The binder covered a surface of a Bacillaceae histidine phosphatase family protein where an exposed strand runs between hydrophobic side chains and arginines. All structures and binding effects described here, however plausible, were computed rather than measured.

Target: MSIQSLKNGGYIVYFRHGEATVGRDQPFVDFDRCETQRNLNETGRRQAILIGEVFRKESIPLEPFIISSPYCRALNTAKLAFSNKPVRIERSLARVVNLSEYPTITDNEKNQILNDLKRVLEIPTSLGENRVVFGHSFPKGIGLGNIEYMVGVIIKPKGQGKGYEEVDRINFNKYIYS

Starting binder: DDDEWYEVAIFDENDDDDDPAIFLLTKEQFENMTEEDYAAMAYDFLRFDKGLDAADAEAVVASGGSGIRARVRRI

The predicted pose of the binder on its target:
Amino acid sequence: MSIQSLKNGGYIVYFRHGEATVGRDQPFVDFDRCETQRNLNETGRRQAILIGEVFRKESIPLEPFIISSPYCRALNTAKLAFSNKPVRIERSLARVVNLSEYPTITDNEKNQILNDLKRVLEIPTSLGENRVVFGHSFPKGIGLGNIEYMVGVIIKPKGQGKGYEEVDRINFNKYIYS
Amino acid sequence: DDDEWYEVAIFDENDDDDDPAIFLLTKEQFENMTEEDYAAMAYDFLRFDKGLDAADAEAVVASGGSGIRARVRRI
């Protein structure tokens, strides 16, 4: 689908956070202290700004609030992309990081993380508006799978209790200079 | 720390066990908040945290929020 299809609203656009420093979060992450976490690098900050510029340039209608994982790299991606909108913290998105970093995670824990994701992504948008979510990439074959930087995963929420559908992906790099 | 941040927590005063919805704002955003902005945050809380559909959430907001309150703190 083209980015123009977002002008009618009704979609969630899910991004992984911008590029972050190499390494690992500290074992006991404190969401109030960014020094305990991997943070955006210069490339990631630029990616965030450019994502927001595409939404504004293309006049894509958005709900009043941006949704973000509490990790600083996601929150700062949201703040840089949409400096004029408040950011709603969605704590359940933080647990997506555990899918990659805990190879001993049980099937029950994985299913709980994915069920919480479903609860977030199944809620319909306001009429004529889209919802932007900044979170994390997923392991291949789990949840939304691997998500490249600057790629929006386009999701159609189906309603409470009815889940969601990934309908396409849009590479926002293609729209920076158009 | 160059910028002040404000946390607006939206909660149901009649349900002490609910986690609040947390919104983070710059100082400029907070200083420019209107009653309509608070209504939008209440609507979001009702949709995402209380599970109301759009029509029911709109009705609650239109009736004055039914005990939905905001707490603000500077970070």

In the binder's second strand, Ile22 and Leu24 made backbone hydrogen bonds with target Ile89 and Val87, while its second helix lay across target Phe65, Arg88 and Ile123. Each variant was compared with its parent, the best design up to that point.

The first variant combined F48W and L52T. Phe48, in the second helix, had rested against target Arg88, Ile123 and Arg131, and loop residue Leu52 had grazed target Gln160. Predicted affinity fell. Trp48 also reached target Val120, but Thr52 made no lasting contact and the backbone of binder Gly51 lost its hydrogen bond to Gln160, which may have outweighed the extra packing.

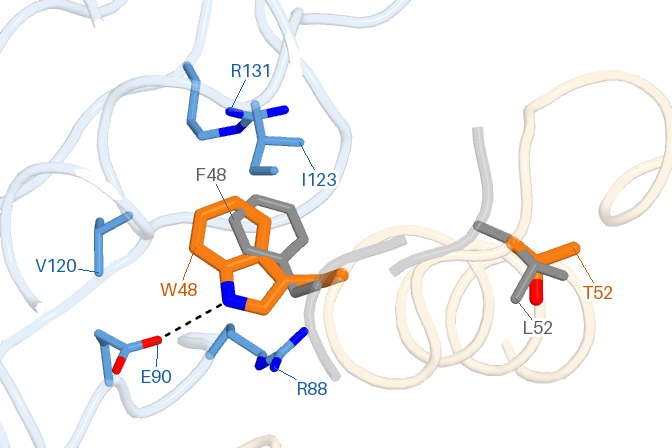
F48W and L52T near target Arg88, Val120, Ile123 and Arg131, with old side chains gray, new ones orange and target residues blue. Each close-up shows one of several predicted models, with close polar atoms joined by dashes; only those that persist from model to model count as bonds in the text.

L25R and D53E changed a strand leucine lying against target Pro86 and a loop aspartate brushing target Gln160. The pair was predicted to diminish binding sharply. The binder adopted a different pose, with Arg25 near target Arg119 and Glu53 just reaching target Thr104. Replacing a nonpolar contact with a charge may have disfavored the original arrangement.

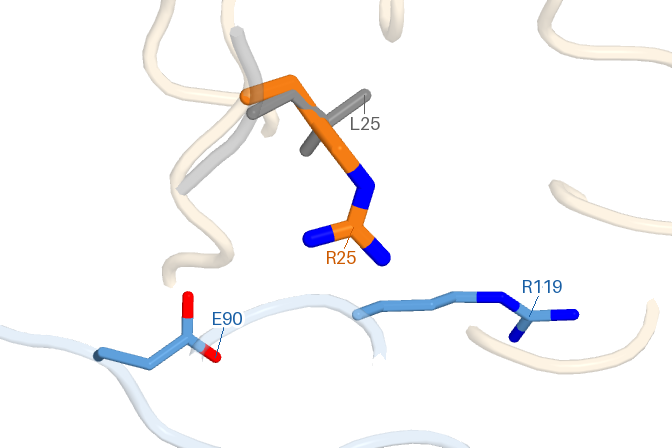
L25R near target Glu90 and Arg119, with the old binder laid onto the new pose.

E35D and M41L both lay in the second helix, where Glu35 had no lasting contact and Met41 touched target Phe65. Predicted affinity fell steeply. Neither Leu41 nor binder Ala40 kept contact with Phe65, although binder Gln29 gained a hydrogen bond to the target's Asn84 backbone. Branched leucine perhaps lacked methionine's flexible reach.

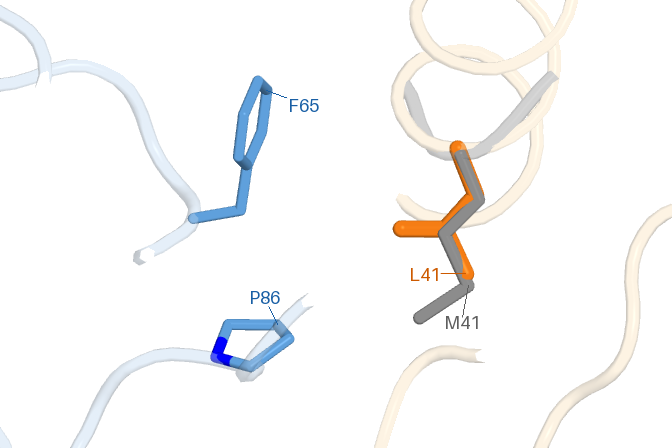
M41L beside target Phe65 and Pro86.

F48Y added a hydroxyl to the ring facing target Arg88, Ile123 and Arg131, while D53N neutralized the aspartate near target Gln160. Together they were predicted to diminish binding. Tyr48 hydrogen-bonded to target Glu63 and Arg131 but left Arg88, and binder Gly51 lost its bond to Gln160. The new polar contacts may not have repaid those losses.

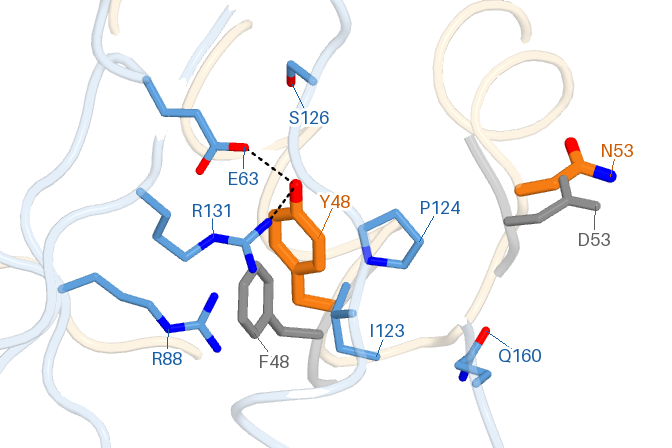
F48Y and D53N with target Glu63, Arg88, Arg131 and Gln160.

On the pairing strand, F23Y and L24I altered Phe23, which sat against target Phe65 and Arg88, and Leu24, which met target Leu75 and Ile89. A large fall in predicted affinity followed. Both new residues kept the same partners, including the backbone bond to target Val87, so the contacts did not explain it.

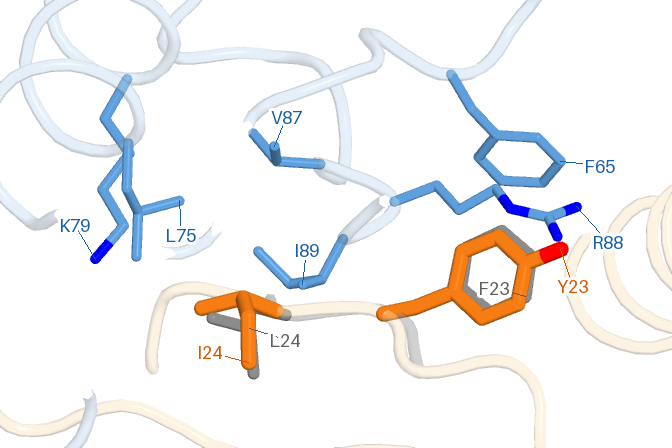
F23Y and L24I among target Phe65, Leu75, Arg88 and Ile89.

Another variant joined F23Y with F48Y, adding hydroxyls to both phenylalanines that touched target Arg88. This was predicted to diminish binding greatly. No reliable pose emerged, so any cost of burying the hydroxyls remained conjecture.

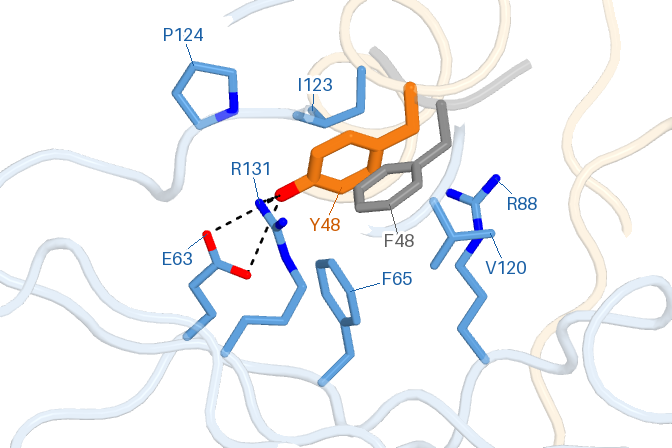
F48Y with target Glu63, Phe65, Arg88, Ile123 and Arg131.

F23Y, at target Phe65 and Arg88, was also paired with D49E, which lengthened a helix aspartate salt-bridged to Arg88. Predicted affinity fell. Tyr23 kept its neighbors, but Glu49 lost the bridge and approached target Glu90, probably trading attraction for repulsion.

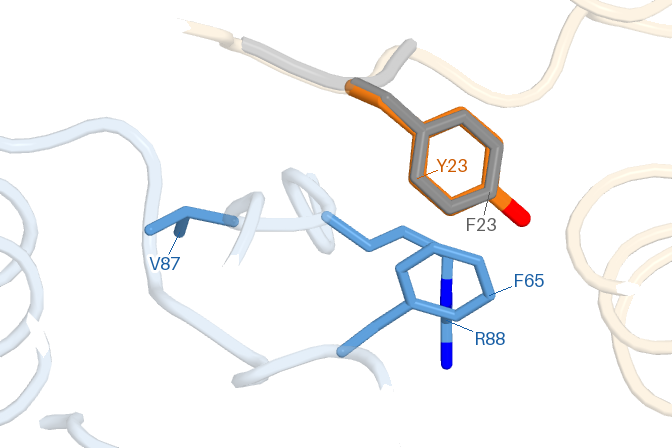
F23Y beside target Phe65, Val87 and Arg88.

R47Q and F48H changed adjacent helix residues. Arg47 had hydrogen-bonded to the backbone of target Pro124, and Phe48 had lain against target Arg88, Ile123 and Arg131. Predicted affinity rose, and this variant became the parent. Gln47 settled against Ile123, His48 kept the old ring's partners, binder Asp44 added packing against Arg88, and the backbone bond to target Gln160 passed from binder Gly51 to Leu52. Removing a positive charge near the target's arginines may have helped, though neither change was tested alone.

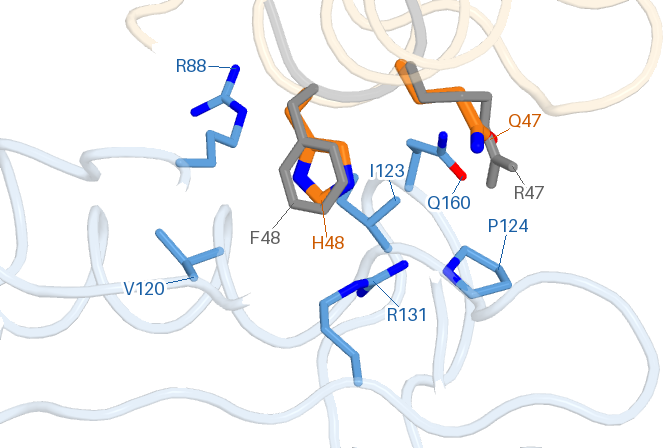
R47Q and F48H with target Arg88, Ile123, Pro124 and Arg131.

M41L, at the methionine touching target Phe65, came next with S66P, at a loop serine without a regular partner. The changes were predicted to diminish binding. Leu41 again failed to hold Phe65, and binder Asp44 lost its packing against target Arg88, suggesting that methionine fitted this spot better.

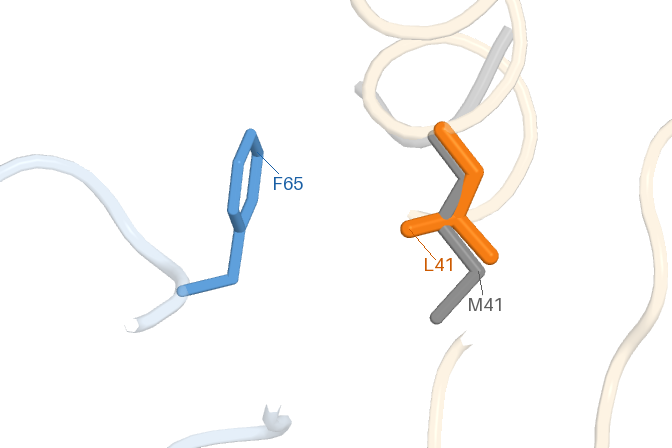
M41L beside target Phe65.

F23Q removed the ring lying against target Phe65 and Arg88, and Q47W enlarged the residue on target Ile123. Predicted affinity fell a long way. The binder could not be placed with confidence; lost aromatic packing or crowding by tryptophan could have been responsible.

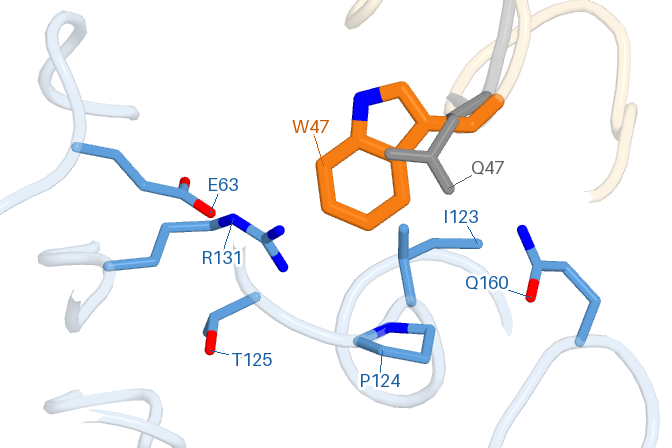
Q47W near target Ile123, Pro124 and Gln160, with the variant laid onto the earlier design's pose.

Q29M replaced a first-helix glutamine hydrogen-bonded to the backbone of target Ser83, and H48F reverted the histidine against target Arg88, Ile123 and Arg131. The combination was predicted to boost binding and was carried forward as the parent. Met29 lay along target Asn84, Lys85 and Pro86, while Phe48 added target Ile67 to the histidine's partners. Broader nonpolar packing at either site was a plausible cause.

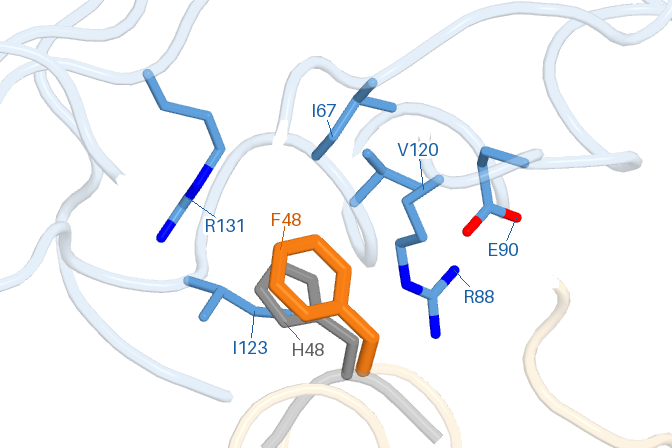
H48F among target Ile67, Arg88, Ile123 and Arg131.

T26S altered a strand residue with no persistent contact, while F48H replaced the ring now touching target Ile67, Arg88, Ile123 and Arg131. Predicted affinity was about level, so the parent stayed. His48 missed Ile67, and binder Gln47 lost a hydrogen bond it made to target Gln160 in the parent. Neither contact seemed essential.

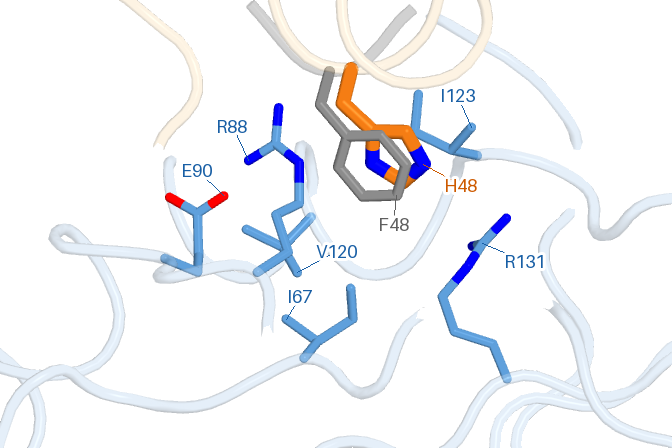
F48H with target Ile67, Arg88, Ile123 and Arg131.

F48H, at that same patch, was then coupled with G65S, at a binder loop glycine that lacked a stable contact. The pair left predicted binding essentially unchanged and was not kept. Ser65 found no partner, and the same contacts with target Ile67 and Gln160 disappeared. This tolerance of histidine suggested that the earlier gains owed more to R47Q and Q29M than to position 48.

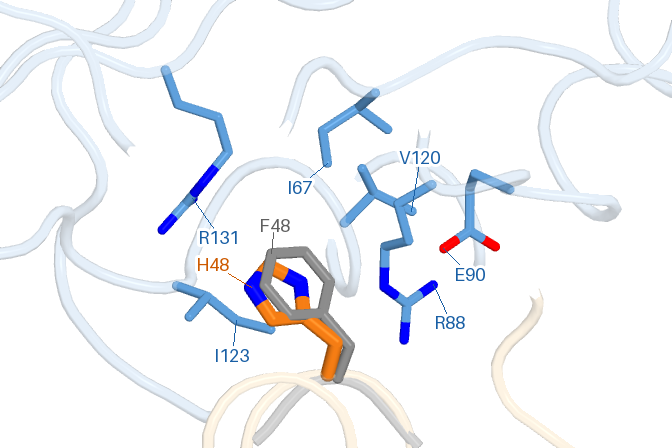
F48H near target Ile67, Arg88, Val120 and Ile123.

D44A accompanied F48H in the next variant, trimming a helix aspartate that touched target Phe65 and formed a salt bridge with target Arg88. Predicted affinity fell. Ala44 retained only Phe65, and the contacts with target Ile67 and Gln160 dropped out as before. Because F48H had been tolerated in other pairings, the missing bridge was the likelier cause.

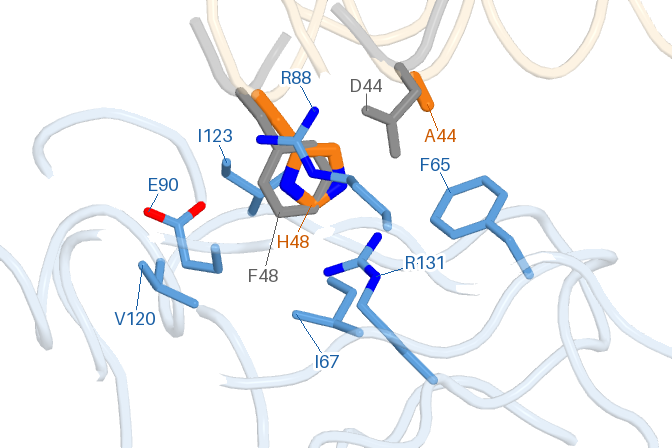
D44A and F48H with target Phe65, Ile67, Arg88 and Arg131.

I22V shortened the strand residue paired with target Ile89, and D44R reversed the charge facing target Phe65 and Arg88. This variant was predicted to diminish binding. Val22 preserved its contacts, whereas Arg44 bridged to target Glu63 instead and came near target Arg131. Binder Gln47 and Phe48 also lost target Gln160 and Ile67, respectively. The new bridge apparently could not offset losing the old one and bringing like charges together.

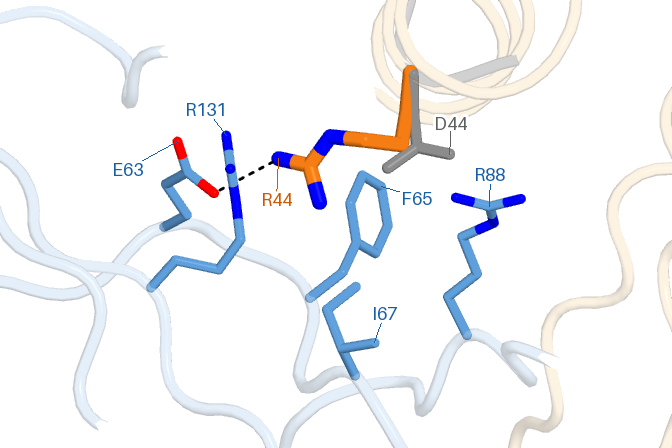
D44R among target Glu63, Phe65, Arg88 and Arg131.

F23Y and L25N made the strand more polar where it met target Phe65, Arg88 and Pro86. Predicted affinity fell markedly. Tyr23 held the same neighbors, but Asn25 only skimmed Pro86, and binder Asp44 stopped packing against Arg88. Uncovering the proline probably contributed, although the hydroxyl may also have carried a cost.

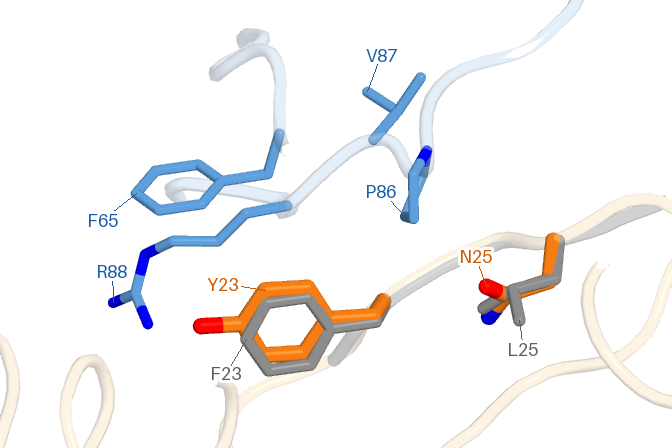
F23Y and L25N beside target Phe65, Pro86, Val87 and Arg88.

E28D shortened a first-helix glutamate without a lasting partner, and D53S replaced the loop aspartate that grazed target Gln160. Predicted affinity hardly moved, and the parent was retained. Asp28 stayed unengaged and Ser53 still only brushed Gln160, consistent with peripheral roles, though binder Gln47 lost its bond to that residue.

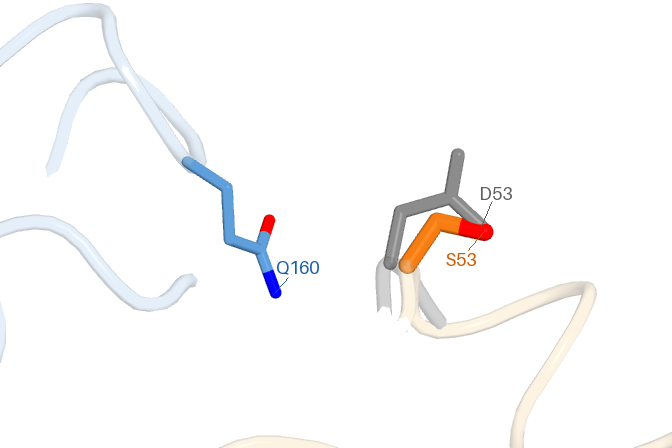
D53S near target Gln160.

The best design overall carried Q29M and R47Q, with position 48 back at phenylalanine. Its predicted affinity had risen far above that of the starting binder, and its interface was modelled with confidence.

Final binder: DDDEWYEVAIFDENDDDDDPAIFLLTKEMFENMTEEDYAAMAYDFLQFDKGLDAADAEAVVASGGSGIRARVRRI

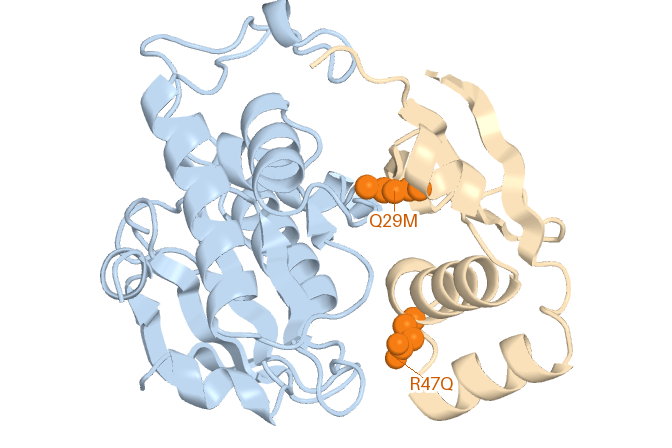
The final complex, with the target pale blue, the binder pale orange and the Q29M and R47Q side chains as orange spheres.

Against this target, the predictions favored a binder strand paired with target Val87 and Ile89 and lined with nonpolar side chains: Ile22, Phe23, Leu24 and Leu25. They also favored methionine at binder position 41 for target Phe65, and at 29 for the target loop from Asn84 to Pro86. Target Arg88 was best served by short acids at binder positions 44 and 49 and by phenylalanine or histidine at 48, with a neutral glutamine at 47 against target Ile123.

Since changes came in pairs, the warnings rested on patterns. Predicted binding suffered in variants with more polar residues at binder positions 23 or 25, leucine at 41, larger rings at 48, or a broken salt bridge to target Arg88.